Side-chain replacements in a minibinder against a DUF1918 domain-containing protein

A surface that mixes exposed aromatic rings with charged groups poses a chemical problem: a binder must cover the rings without burying charges unpaired. The DUF1918 domain-containing protein from Microthrixaceae bacterium presented such a site to a 94-residue helical minibinder. All structures and binding outcomes here were computed, and none was measured.

Target sequence: MASESAPSTFKAHQKVVAAVDLPDVPAGTRGKVMMRTGFSWIRYRVRFDNGVEVPWLDDRHLVAVGEYEAPAEEAGEPTGAGA

Starting binder: SNVENYSIRELLEAILSGNASREYDEVLVRKLRRASEAEIVSAFEMAKRIGERYSISSLDLYNFIEGLAYDVAGGDTAEYRRLKRRFERIMRSQ

Predicted structure:
């Protein structure tokens, strides 16, 4: 069953990881959700362990701790191989 | 189709009713960055009233307006704190 990018949701204070490079935050950096907002577009403000806070992140930018896949081989397609 | 042409009220209505996209939020922030502080505060008041019409919880509405203030401040911590003080007053004046 192909899921059409069902949005992940994170809770306030949940530990997350940057899934992609963000301003001053390399992919793989751990952080904590400080704020969850939005209605049509759910977004988060995250404080990363390197001290950087980044607003307006969504489920394309974040994954839960333990779900992060390192970009060592450009594995930017964690699913969707062919379909 | 031309989200840039929507008024602040129209943008808030679409966003808070769930009939919008990320572009709406981005346009809203850009408009508010060009607005006076009085206009920004008016937008916060407007967001509160619209959110209440759509039965949005006080927590979700607070988080939305705080995020909006954060993005409008654009990394200026002093400005963010000032805007936060203004919207917190609005959220508590029920």
């Amino acid at each position: 069953m192909a899921s059409e990018s069902a949005p992940s949701t994170f809770k306030a204070h949940q530990k997350v990881v940057a899934a992609v490079d963000l301003p001053d935050v390399p992919a793989g950096t751990r952080g904590k959700v400080m704020m969850r907002t939005g209605f049509s577009w759910i977004r988060y403000r995250v404080r990363f362990d390197n001290g950087v806070e980044v607003p307006w992140l969504d489920d394309r930018h974040l994954v839960a701790v333990g779900e992060y896949e390192a970009p060592a081989e450009e594995a930017g397609e964690p699913t969707g191989a062919g379909a | 189709s031309n989200v840039e042409n929507y008024s602040i009220r129209e943008l808030l209505e679409a966003i808070l009713s769930g009939n919008a996209s990320r572009e709406y939020d981005e346009v809203l922030v850009r408009k508010l960055r060009r607005a006076s502080e009085a206009e920004i505060v008016s937008a916060f008041e407007m967001a509160k009233r619209i959110g209440e019409r759509y039965s949005i919880s006080s927590l979700d509405l607070y988080n939305f307006i705080e995020g909006l203030a954060y993005d409008v401040a654009g990394g200026d911590t002093a400005e963010y704190r000032r805007l936060k003080r203004r919207f917190e007053r609005i959220m508590r004046s029920q």

Each variant was compared with the baseline, the best design up to that point. Residues belong to the binder unless assigned to the target.

The first variant combined R22Y and V29P in helix 2, where R22 had packed against target W41 near target R60, and V29 against target W56. Put simply, the pair was predicted to loosen binding. No reliable pose emerged, possibly because proline disrupted the helix.

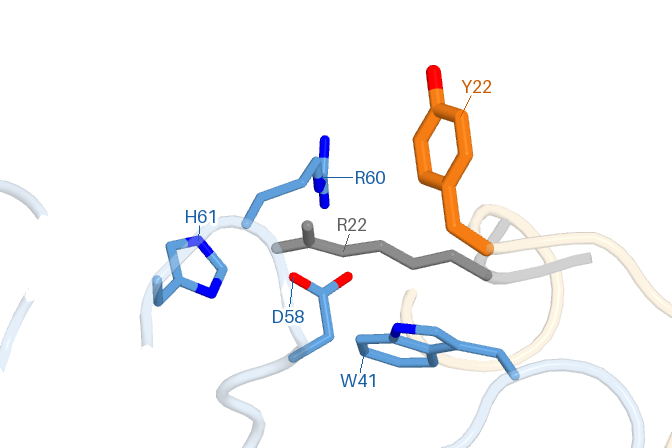
R22Y overlaid on the earlier pose near target W41, D58, R60 and H61, with the old side chain gray, the new one orange and target residues blue. The close-ups each come from a single predicted structure, whose polar contacts are dashed; the text follows the consensus of the predictions, so the two can differ.

D60E and Y70R changed helix 4, where D60 had contacted target F39 and Y70 had rested on target R45 and P55. This variant was predicted to be affinity-lowering. Its placement was uncertain; an arginine facing target R45 may have been repelled, although neither replacement was tested alone.

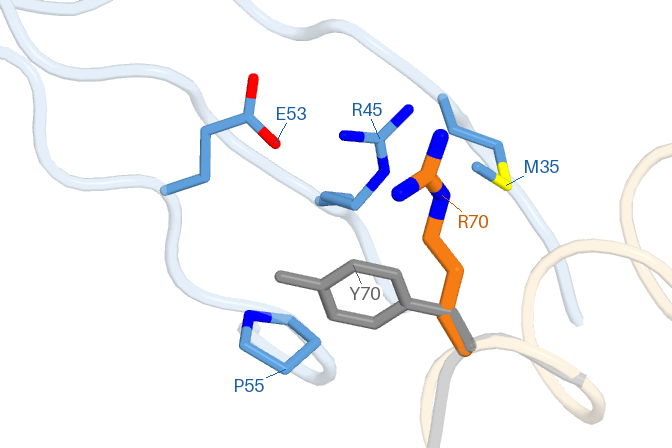
Y70R overlaid on the earlier pose near target M35, R45, E53 and P55.

D71W replaced a helix 4 aspartate that had packed against and hydrogen-bonded to target W56. It improved predicted binding and entered the baseline. The tryptophan lay against target P23, V54, W56 and L57 and hydrogen-bonded to the target's P55 backbone, suggesting that a large ring suited this nonpolar patch. The pose also shifted, bringing new salt bridges from R22 to target D59 and from E26 to target R60.

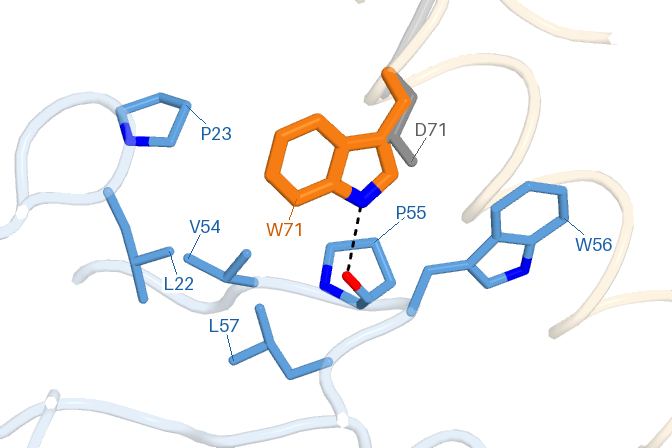
D71W near target L22, P23, V54, P55, W56 and L57, with the old binder overlaid on the new pose.

R22Y was next paired with G67A. R22 now formed salt bridges with target D58 and D59, while G67 in helix 4 only grazed target P55 and W56. The variant was expected to hold the target less tightly. A67 packed against both residues, but Y22 contacted only target R60, and F64 lost its backbone hydrogen bond to target W56. The lost charge pairing was a plausible cause.

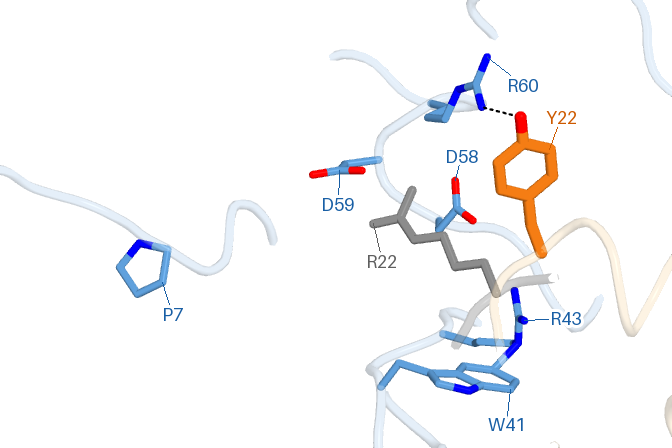
R22Y near target P7, W41, R43, D58, D59 and R60.

I15A and L68P altered a helix 1 residue lying loosely against target F39, S40 and R43, and a helix 4 residue packed on target W56. The prediction classed this variant as affinity-lowering. P68 still met target W56, but A15 only brushed target F39. Proline may have strained helix 4, or alanine left a gap.

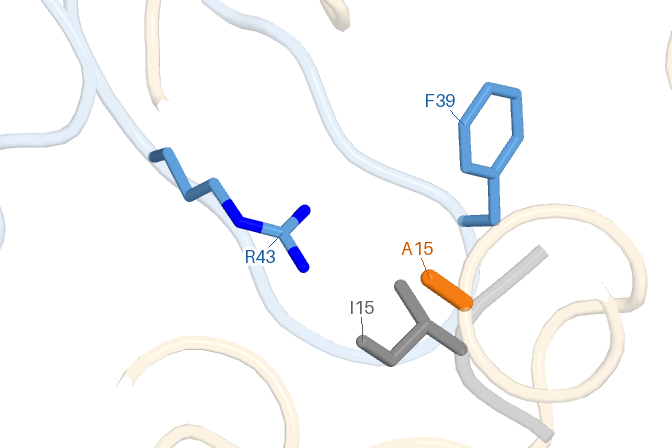
I15A near target F39 and R43.

G18D and D60E replaced a loop glycine that skimmed target S40 and the aspartate on target F39. Together they weakened modelled binding. D18 packed on target F39 and hydrogen-bonded to target S40, while E60 moved to target T37. The added bonds may not have repaid the cost of desolvating a carboxylate or of moving residue 60.

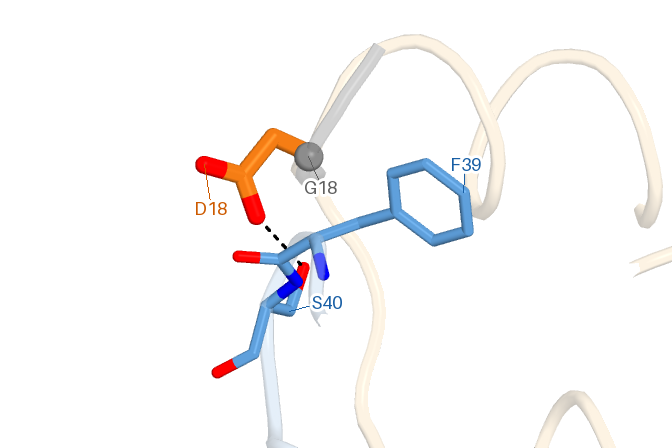
G18D near target F39 and S40.

A20R and G67V enlarged two small residues: loop A20, whose backbone hydrogen-bonded to target S40, and G67, beside target P55 and W56. Put simply, the predicted grip became far weaker. No dependable pose was found. Crowding was a possible cause, and valine is also poorly suited to helices.

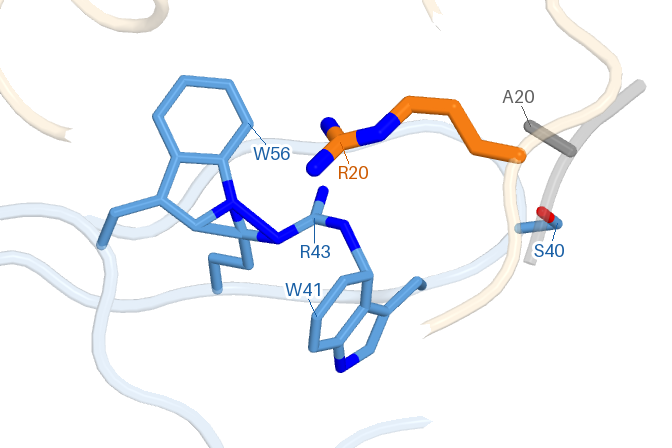
A20R near target S40, W41, R43 and W56.

R22S alone replaced the arginine that packed on target W41, D58 and R60 and paired with target D58 and D59. The variant was computed to be affinity-lowering. Serine retained only the contact with target W41. As with tyrosine, the result suggested that this acidic loop needed a long, positive side chain.

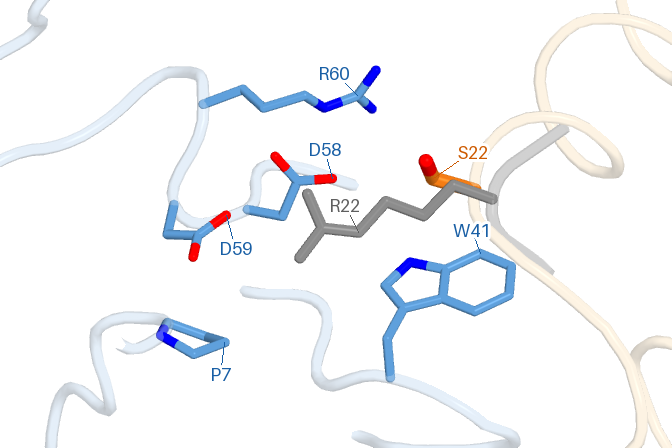
R22S near target P7, W41, D58, D59 and R60.

F64M and E66D changed helix 4. F64 had packed on target F39 and W56, with a backbone hydrogen bond to the latter, and E66 had formed a salt bridge with target R45. The pair weakened predicted binding. D66 kept the bridge and M64 the packing, but the hydrogen bond disappeared. Flexible methionine may have fitted the target's rings less well than phenylalanine.

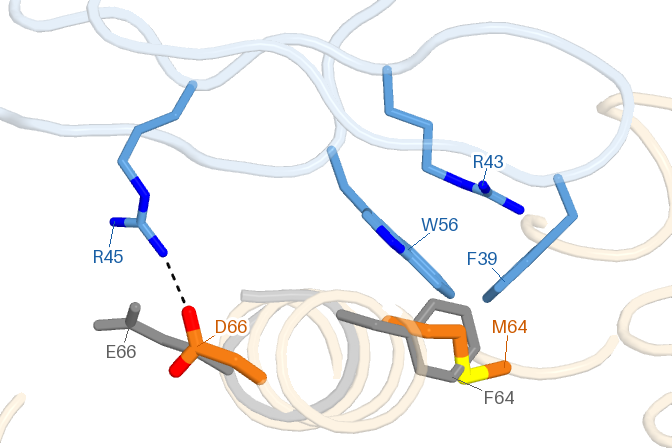
F64M and E66D near target F39, R43, R45 and W56.

G67S added a small polar side chain where glycine had scarcely met target P55 and W56. The binder was expected to stick about as tightly as before, and glycine was retained. Serine packed on both residues and hydrogen-bonded to target R45, but F64 lost its backbone bond to target W56, so gains and losses may have cancelled.

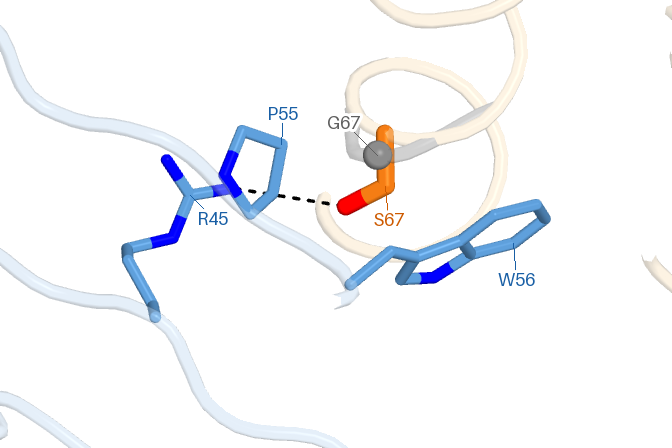
G67S near target R45, P55 and W56.

E66I and W71L replaced the partner of target R45 and the ring spanning target P23, V54, W56 and L57. This variant was predicted to be affinity-lowering. I66 hardly reached target R45, L71 packed only on target P55 and W56, and the bridge from E26 to target R60 vanished. Reduced nonpolar coverage and lost charge pairing could each have contributed.

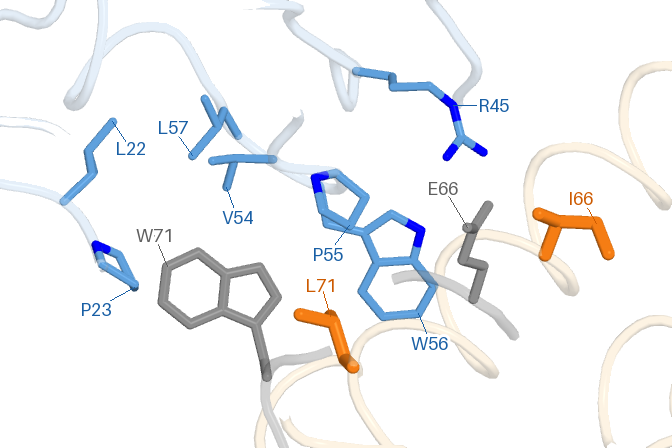
W71L and E66I near target L22, P23, R45, V54, P55, W56 and L57.

E26W and N63S replaced the helix 2 glutamate paired with target R60 and a helix 4 asparagine resting on target M35. They improved computed binding, and both were carried forward. W26 packed on target W56, S63 remained on target M35, and F64 gained contact with target R43. Aromatic packing may have outweighed the lost salt bridge, although the serine could also have helped.

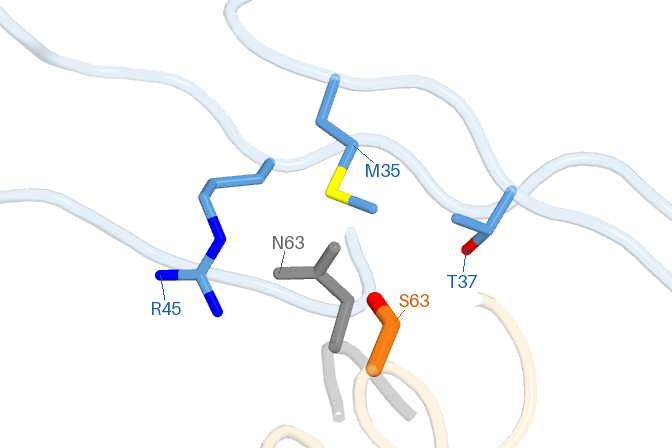
N63S near target M35, T37 and R45.

S21V and E66D changed a loop serine at the edge of target W41 and the glutamate paired with target R45. Put simply, the variant was predicted to bind more tightly, and it became the baseline. The contacts were essentially unchanged and did not explain the gain. It did hint that F64M had been the liability in the earlier pairing with E66D.

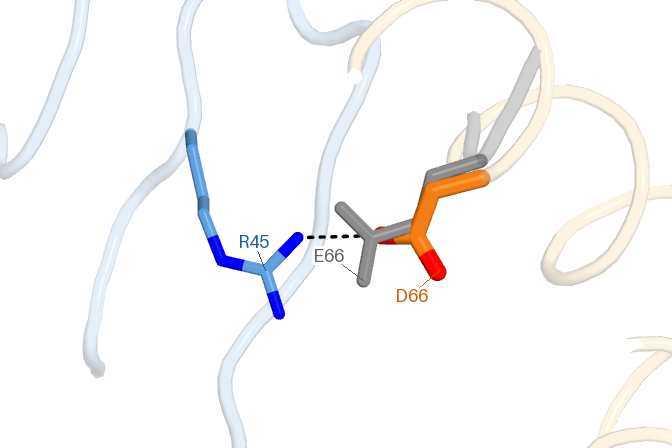
E66D near target R45.

V21S restored the serine in place of a valine that grazed target W41, while E23D shortened a helix 2 residue with no lasting target contact. The variant was modelled as affinity-enhancing, and both replacements were kept. D23 formed a salt bridge with target R60, plausibly supplying the partner lost with E26W. Elsewhere, I15 packed on target F39, S63 reached target T37 and D60 hydrogen-bonded to the target's G38 backbone, while G18 lost a backbone bond to target S40.

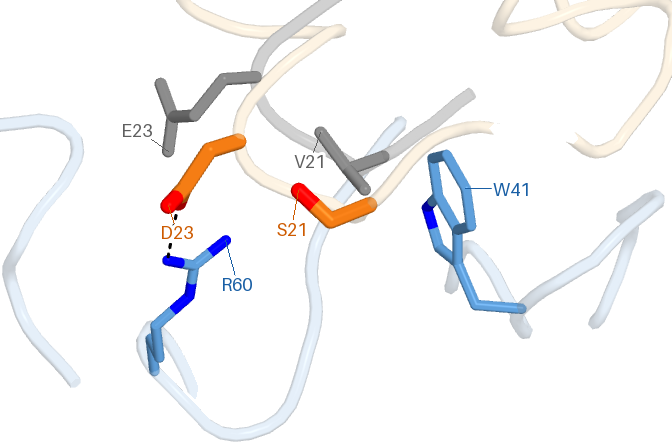
E23D and V21S near target W41 and R60.

G18K replaced the loop glycine that lightly touched target S40. It had little effect on predicted binding and was not adopted. Lysine packed on target F39, but this apparently peripheral contact added little.

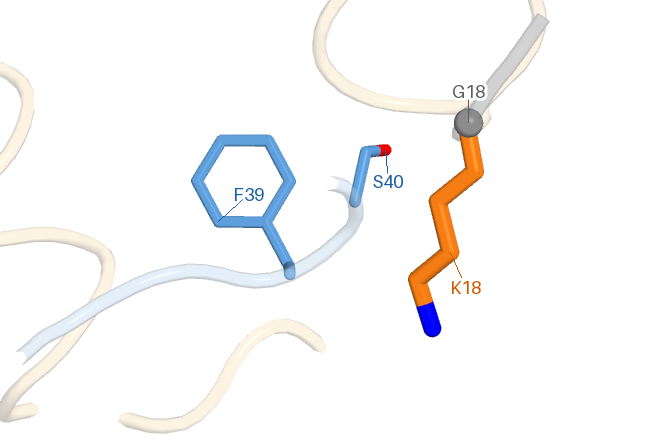
G18K near target F39 and S40.

G75S changed a loop glycine at the fringe of target P23 and D24. The binder was expected to hold on much as before, and the baseline stood. Serine stayed just as marginal, and new contacts from W26 to target A81 and from W71 to target L22 brought no evident benefit.

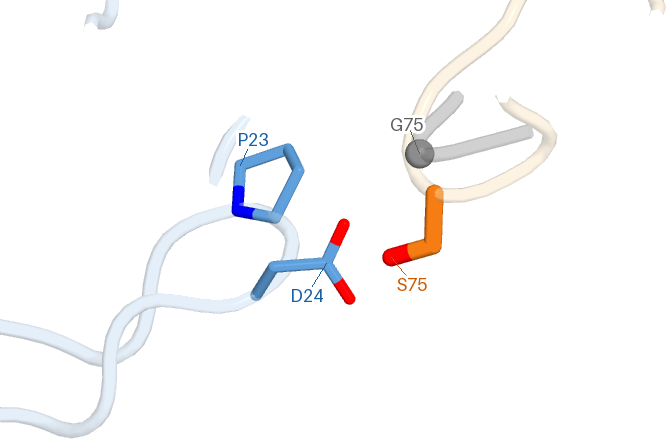
G75S near target P23 and D24.

D25L replaced a helix 2 aspartate that formed a salt bridge with target R43 and packed on target W56. This variant was predicted to be strongly affinity-lowering. Leucine packed on target W41 and W56, but the bridge disappeared, as did the contacts of I15 with target F39, V29 with target W56 and D60 with target G38. Leaving target R43 unpaired within the interface was the likely cost.

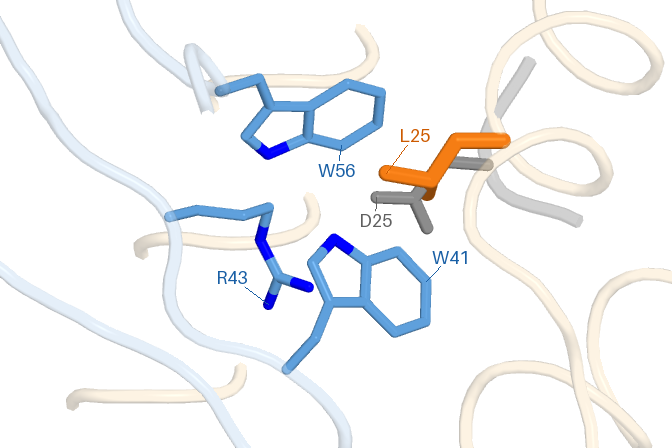
D25L near target W41, R43 and W56.

The best design carried E23D, E26W, N63S, E66D and D71W. Its interface was modelled with confidence, and its predicted binding was far better than that of the starting binder.

Final binder: SNVENYSIRELLEAILSGNASRDYDWVLVRKLRRASEAEIVSAFEMAKRIGERYSISSLDLYSFIDGLAYWVAGGDTAEYRRLKRRFERIMRSQ

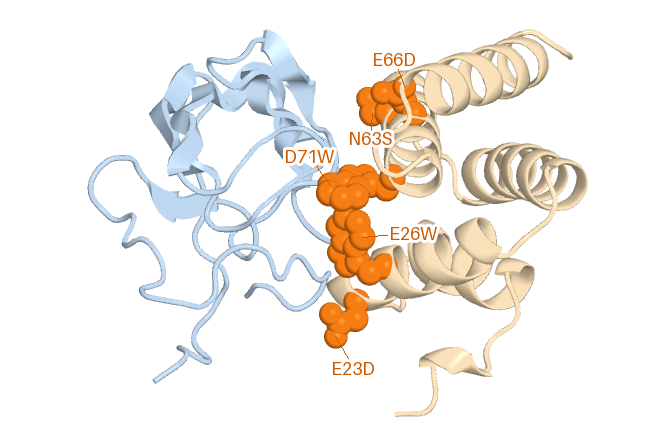
The final complex, with the target pale blue, the binder pale orange and side chains that differ from the start shown as orange spheres.

The predictions favored aromatic and aliphatic coverage of the target's exposed rings. W26, V29, F64, L68 and W71 surrounded target W56, while I15, L16, I56 and F64 covered target F39. Y70 and W71 lay over target P23 and V54, with tryptophan at 71 clearly preferred to aspartate. Around this core, the models favored matched charges: an acid at 25 for target R43, arginine at 22 for target D58 and D59 and, less certainly, aspartate at 23 for target R60.

The predictions argued most directly against removing the charge at 22 or 25. Prolines in the interface helices, valine at 67, glutamate at 60 and smaller nonpolar residues at 64 or 71 also appeared unfavorable, although each was tested only alongside another replacement. Extra contacts at 18, 67 and 75 offered no predicted gain, so the models favored preserving aromatic packing and charge pairs over simply adding contacts.